# Designing a minibinder against a YlxR domain-containing protein

## The starting design

The target was a YlxR domain-containing protein from Actinomycetota, and the binder was a helical protein of 82 residues.

Target sequence: MAANEPERQCIGCGYRGAQSGFLRLTVDLDTEPPRVVVAGEAVRRGRGAYLCRRRACLDRALHRRAFQRAFRASVMVAEEELAAALECAPAGGQANEMGE

Starting binder: SKHLSMKEKIVVYNDYNRLMRPIMARLHASPKGDPEAEKLMLERMDAFHDLVGDSKMEIHRAQNGPGADADADAAAAAKKNQ

Backbone model:
């Protein structure tokens, strides 16, 4: 359900959809150089960016240096951490609702 | 890629999203996978990129004004943190 959710654009493929359908990313400013991290409850710093939860979009973003353009900075990207996050169920609003 | 005006890039981008919507719906509806839909997704991504290059975010901002939705949210959060 996308009612009342803002639409976002995937930095990898450009597709627009409801915000809950994407992995949200931000920059951890406590590291040098700044590092791209999955935006969680505890991280609310800096510019946000969004990625489809598909490996092809992560690969495209890495290949095209989309993270550096989105954050307008030389950021470090830990590919393995982001790939693992893509394979996890979304924190909220996903189909299985974490079966809680 | 082609040299397109911003107005032309916006048209291409909107058309891309229109074409991608049913493909993404197929992928979502197929928990075990849909290789045909995935192939179509990749082909559309490549064709789109060939036309507009790395201008995806620039197009988004042009359609939604300064501080496009994602950037506006991030800017507001950054202000509160500073």
């Amino acid at each position: 359900m996308a009612a009342n959710e803002p639409e976002r654009q995937c930095i990898g493929c450009g597709y627009r959809g409801a915000q809950s359908g994407f992995l949200r990313l931000t920059v951890d400013l406590d590291t040098e150089p700044p590092r791209v991290v999955v935006a969680g409850e505890a991280v609310r710093r800096g510019r946000g960016a969004y990625l489809c939860r598909r490996r092809a979009c992560l690969d495209r973003a890495l290949h095209r240096r989309a993270f550096q353009r989105a954050f307008r900075a030389s950021v470090m990207v830990a590919e393995e951490e982001l790939a693992a996050a893509l394979e996890c169920a979304p924190a909220g609003g996903q189909a299985n609702e974490m079966g809680e | 890629s082609k040299h397109l005006s911003m107005k032309e890039k916006i048209v291409v981008y909107n058309d891309y999203n229109r074409l991608m919507r049913p493909i993404m719906a197929r992928l979502h509806a197929s928990p075990k996978g849909d290789p045909e839909a995935e192939k179509l997704m990749l082909e559309r991504m490549d064709a789109f990129h060939d036309l507009v290059g790395d201008s995806k975010m620039e197009i988004h901002r042009a359609q939604n004004g300064p501080g496009a939705d994602a950037d506006a949210d991030a800017a507001a959060a950054a202000k509160k943190n500073q």

The binder's first helix lay against target residues G14, Y15 and R16, and its second against C13, R54, R60 and R64. Later segments reached Q9 and more arginines, including R8, R47 and R69.

All structures and binding effects here were computed, not measured, and could be mistaken. Each step mutated the working design, meaning the best binder so far, and was compared with it.

## Step 1: R to V at position 21

Binder R21, in the first helix, only grazed target Y15. For binding, valine was predicted to be strongly detrimental. No reliable bound arrangement emerged, which so light a contact did not explain, and R21 stayed.

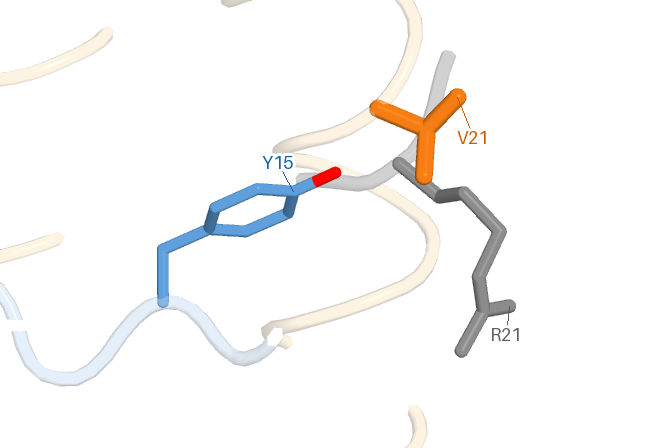
R to V at position 21 near target Y15, with the old side chain gray, the new one orange and target residues blue. Only one of the repeated predictions is pictured each time, with dashes for its possible hydrogen bonds; a bond that most other predictions lack is treated as absent in the text.

## Step 2: R to F at position 21

The same arginine, at the edge of target Y15, became phenylalanine. This lowered predicted affinity and was dropped. F21 still brushed Y15, but the distant fourth helix lost contacts with target R8, R47 and Y50. Arginine may have helped indirectly, in a way neither hydrophobic replacement could.

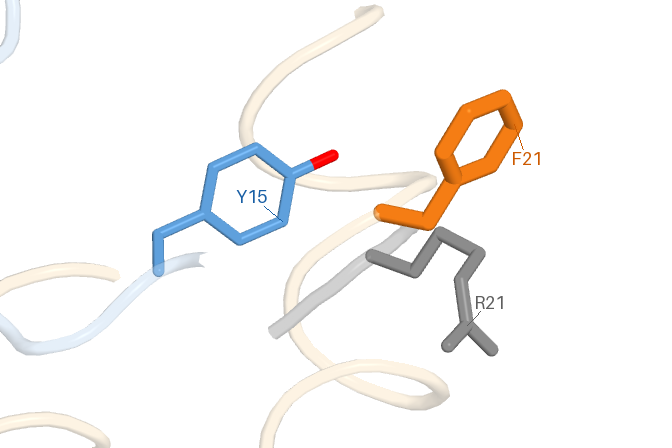
R to F at position 21, beside target Y15.

## Step 3: M to A at position 24

Binder M24, in the first helix, rested against target Y15 and C52. The computed outcome of alanine was a large loss of binding. No dependable pose remained, probably because a methyl group could not fill methionine's space. M24 was retained.

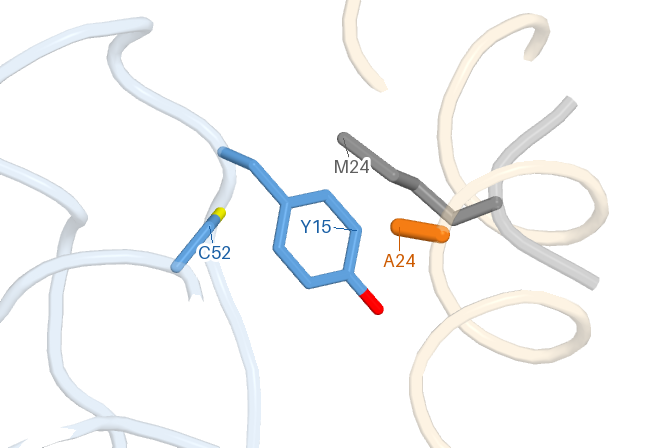
M to A at position 24, with target Y15 and C52.

## Step 4: F to H at position 48

Binder F48, in the second helix, lightly touched target C13. The predicted effect of histidine was negative, and it was discarded. H48 held no steady contact, and the binder shifted, loosening its packing against target R16 and R69. Phenylalanine perhaps supported the binder's own shape.

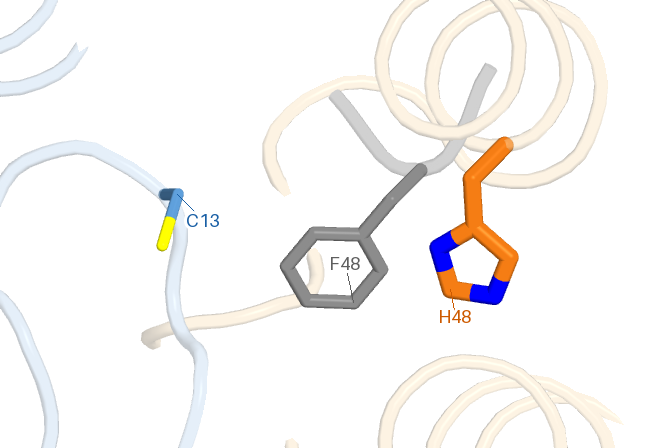
F to H at position 48, near target C13.

## Step 5: N to Q at position 17 and N to D at position 81

Binder N17, in the first helix, lay against target R16 and hydrogen-bonded to its backbone, while N81, near the chain's end, had no lasting contact. The pair was expected to strengthen binding and entered the working design.

Q17 bonded to the backbones of target G14 and R16 and leaned on Y15 and R16. As the pose shifted, binder H49 moved its hydrogen bond from target R64 to R60. D81 made no steady contact, so glutamine's longer reach was a plausible explanation, although the mutations were not separated.

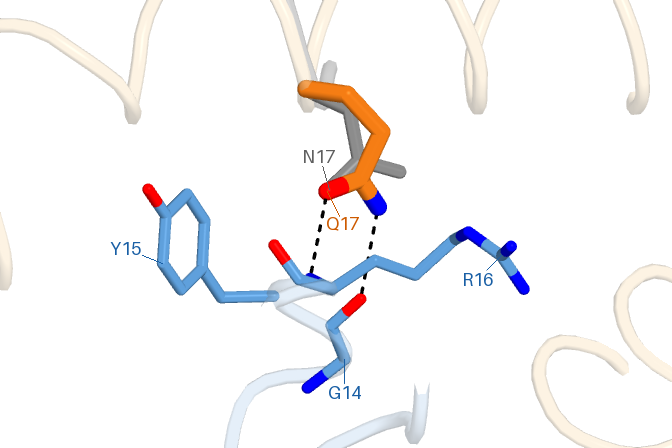
N to Q at position 17, with target G14, Y15 and R16.

## Step 6: H to F at position 49

Binder H49, in the second helix, sat against target C13, R60 and R64 and hydrogen-bonded to R60. With phenylalanine, modelled engagement improved, and the mutation was kept. F49 had the same neighbors without the hydrogen bond. Cysteine and the hydrocarbon stems of arginines can form a nonpolar surface, which probably suited the less polar ring.

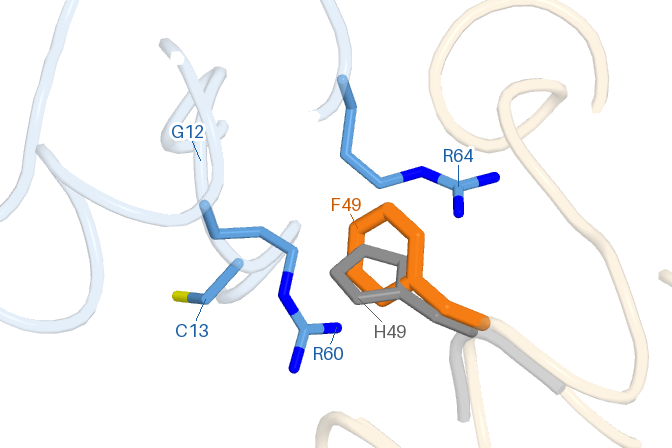
H to F at position 49, among target G12, C13, R60 and R64.

## Step 7: F to G at position 48 and D to E at position 81

Binder F48 grazed target C13, and D81 had no stable partner. The pair was predicted to be highly detrimental and was rejected. Neither new residue engaged the target, and the binder shifted, losing K56's contacts with target Q9 and I11. Glycine may have weakened the second helix, though it was not tested alone.

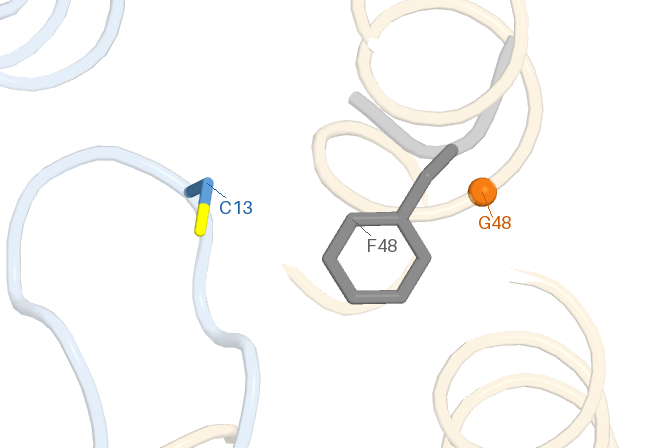
F to G at position 48, near target C13.

## Step 8: K to S at position 56

Binder K56, in the third helix, touched target Q9, I11 and G14, bonded to the I11 backbone and lay near the positive R69. Serine raised predicted affinity and was carried forward. S56 made a hydrogen bond to Q9. Relief of charge repulsion likely outweighed the lost contacts.

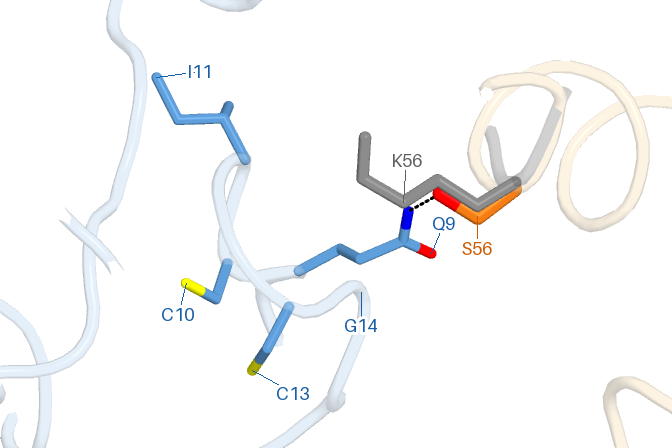
K to S at position 56, with target Q9, I11 and G14.

## Step 9: Q to N at position 17 and H to T at position 60

Binder Q17 spanned target G14 to R16, while H60, in the third helix, now lay against and hydrogen-bonded to R16. The computed outcome was a loss of binding, so neither mutation was kept. N17 retained only the R16 backbone bond, T60 bonded to target Q9 instead, and the pose moved. Either shortening could have loosened the hold around R16.

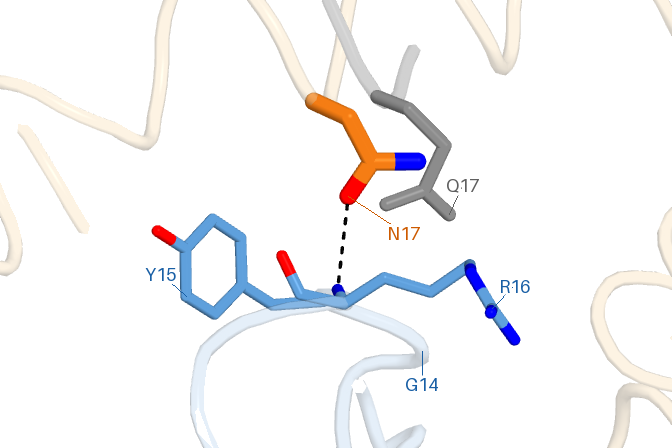
Q to N at position 17, with target G14, Y15 and R16.

## Step 10: D to N at position 69 and A to E at position 74

Binder D69, in a loop, formed a salt bridge with target R16, and A74, in the fourth helix, skimmed R47. The predicted effect was strongly negative, and the pair was dropped. N69 lay against target R8 and Q9, bonding to the Q9 backbone, while E74 paired with R47. The new salt bridge apparently did not compensate for the old one.

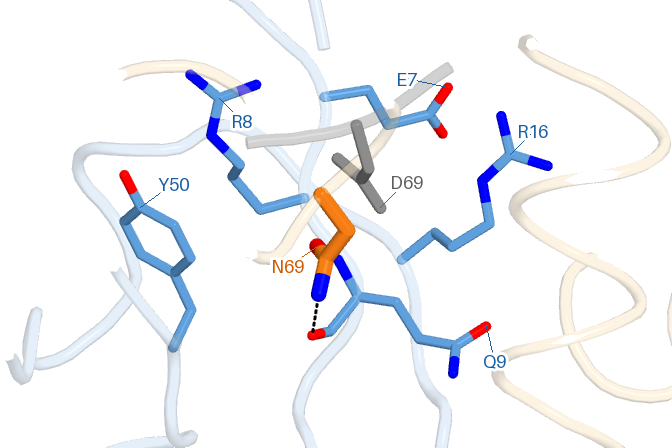
D to N at position 69, with target R8, Q9 and R16.

## Step 11: F to K at position 48 and D to M at position 73

Binder F48 brushed target C13, and D73, in the fourth helix, brushed R8. These mutations were expected to make binding much weaker and were set aside. Neither replacement held a contact, and the shifted binder drew F49 off target R60. Losing the ring at 48 may have mattered, as may adding net positive charge against an arginine-rich target.

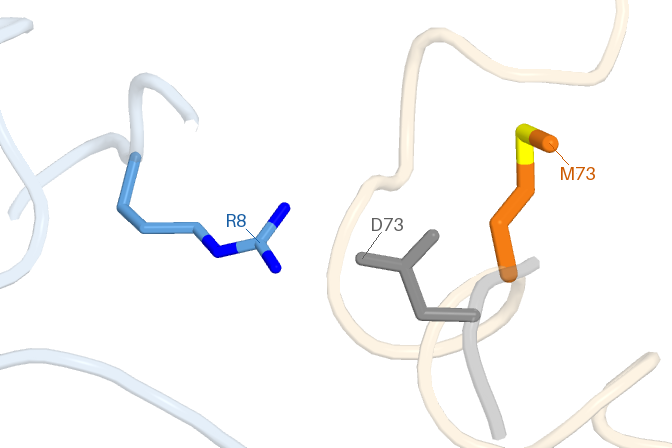
D to M at position 73, near target R8.

## Step 12: D to Q at position 69

Binder D69, the salt-bridge partner of target R16, became glutamine. Modelled engagement declined, so D69 stayed. Q69 bonded to the target's Q9 backbone, and binder H60 lost its hydrogen bond to R16. Both neutral amides had abandoned R16, suggesting that the negative charge mattered.

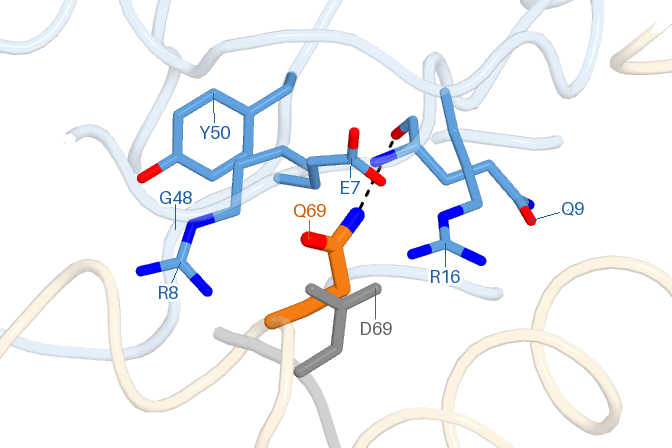
D to Q at position 69, with target R8, Q9 and R16.

## Step 13: A to E at position 74

Binder A74 made only glancing contact with target R47. Glutamate was predicted to be neutral for binding and was not adopted. E74 merely grazed target G46 and R47, without a salt bridge. This pointed to position 69 as the likelier cause of the loss in step 10.

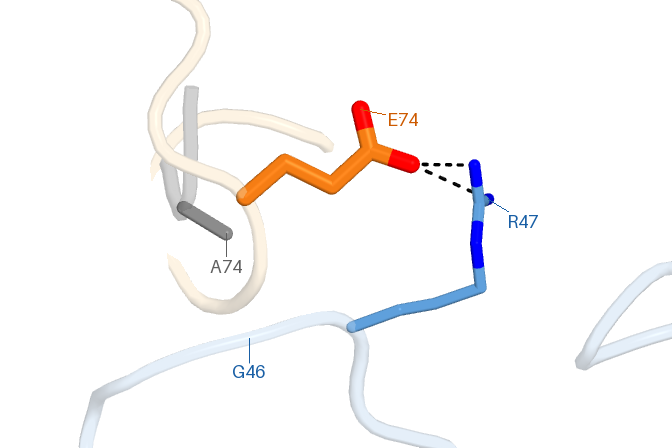
A to E at position 74, near target G46 and R47.

## Step 14: A to W at position 70

Binder A70, in the fourth helix, scarcely touched target R8. Tryptophan sharply lowered predicted affinity and was rejected. W70 lay against target R47 and bonded to R8 through its own backbone, while binder M57 left target Q9. The added contacts did not explain the loss, though the bulky ring may have displaced its neighbors.

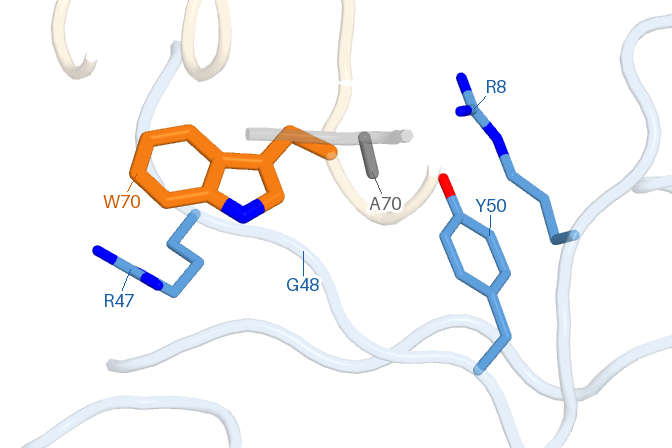
A to W at position 70, with target R8, R47 and Y50.

## Step 15: Q to D at position 17

Binder Q17 bonded to the backbones of target G14 and R16 and rested on Y15 and R16. The computed outcome of aspartate was a severe loss of binding, and Q17 remained. No credible pose was found. Aspartate is shorter and cannot donate a side-chain hydrogen bond, so it probably suited this backbone poorly despite the nearby arginine.

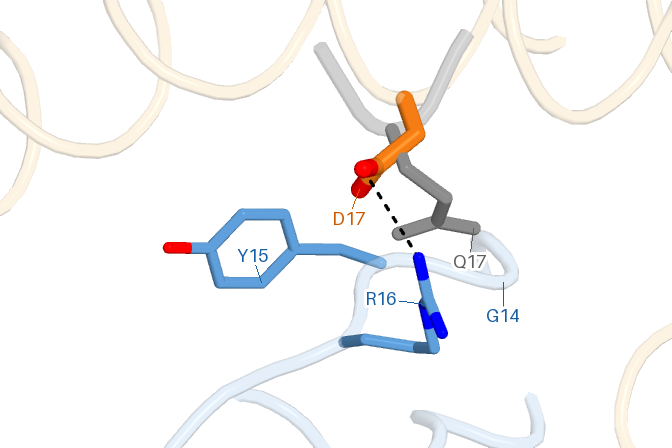
Q to D at position 17, with target G14, Y15 and R16.

## Step 16: F to Y at position 48 and A to E at position 74

Binder F48 and A74 lightly touched target C13 and R47, respectively. The predicted effect was markedly negative, and the pair was discarded. Those light contacts persisted, but hydrogen bonds from binder Y13 to target Q9 and from H60 to R16 disappeared. Because E74 alone had been neutral, suspicion fell on tyrosine, whose hydroxyl may have disturbed the binder's packing.

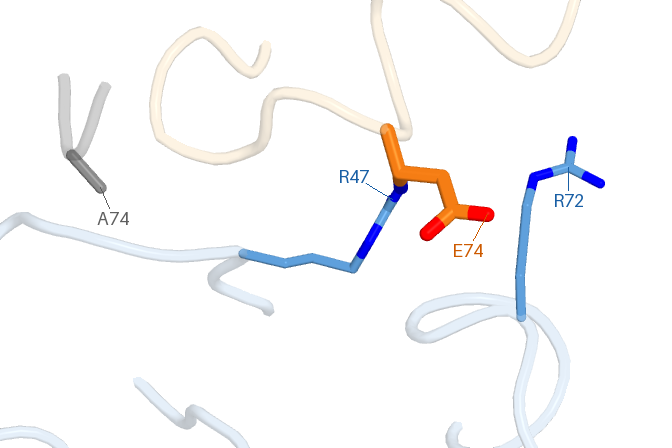
A to E at position 74, with target R47 and R72 and the old binder overlaid on the new pose.

## Step 17: F to Y at position 49 and H to Y at position 60

Binder F49 rested on target C13 and R60, and binder H60 contacted and hydrogen-bonded to target R16. The tyrosines were expected to weaken binding and were not kept. In a shifted pose, Y49 exchanged target R60 for R64, while Y60 bonded to the E7 backbone and touched R8, Q9 and R16. Either larger side chain could have spoiled the fit.

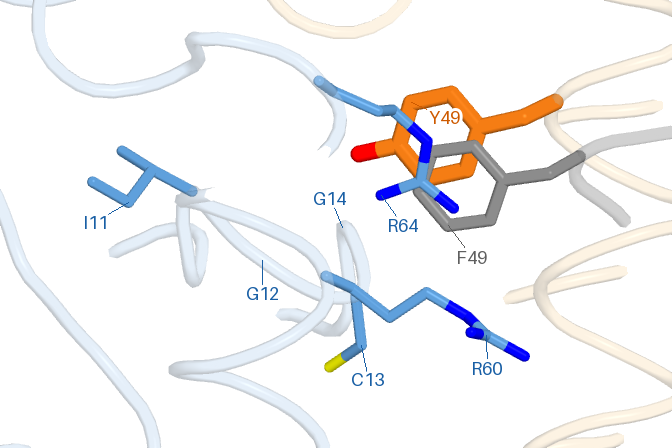
F to Y at position 49, with target C13, R60 and R64.

## The resulting design

The best design came from step 8 and carried Q17, F49, S56 and D81. Its predicted binding was far better than the starting design's, and its interface was modelled with confidence.

Final binder: SKHLSMKEKIVVYNDYQRLMRPIMARLHASPKGDPEAEKLMLERMDAFFDLVGDSSMEIHRAQNGPGADADADAAAAAKKDQ

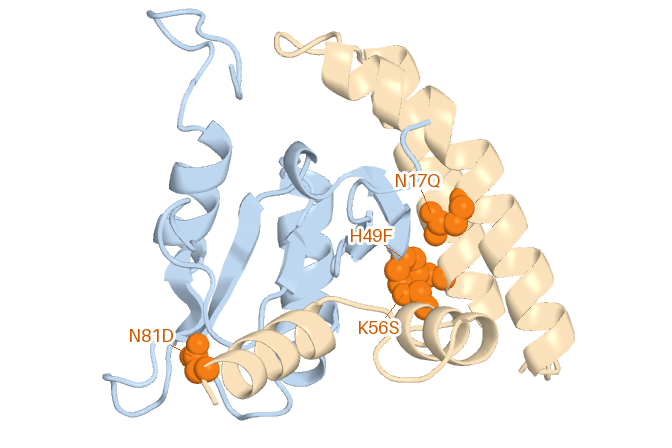
The final complex, with the target pale blue, the binder pale orange and side chains that differ from the start as orange spheres.

## What this target wants from a binder

Along the target's G14 to R16 strand, the predictions favored a long neutral amide, binder Q17, with M24 against target Y15. They preferred nonpolar F49 against target C13 and R60, and small, uncharged S56 beside Q9. At target R16, they favored keeping the negative D69 and probably the hydrogen-bonding H60.

Binder Y13, Y16, M20, M45 and the acidic E38, D46 and D54 also contributed contacts, but were never varied. R21 and F48 appeared worth preserving despite their slight contact with the target.

The predictions argued against lysine at 56, aspartate at 17, alanine at 24, a neutral amide at 69 and tryptophan at 70. Negative charge seemed useful where it formed a well-placed salt bridge, but the target's many arginines did not make it favorable everywhere.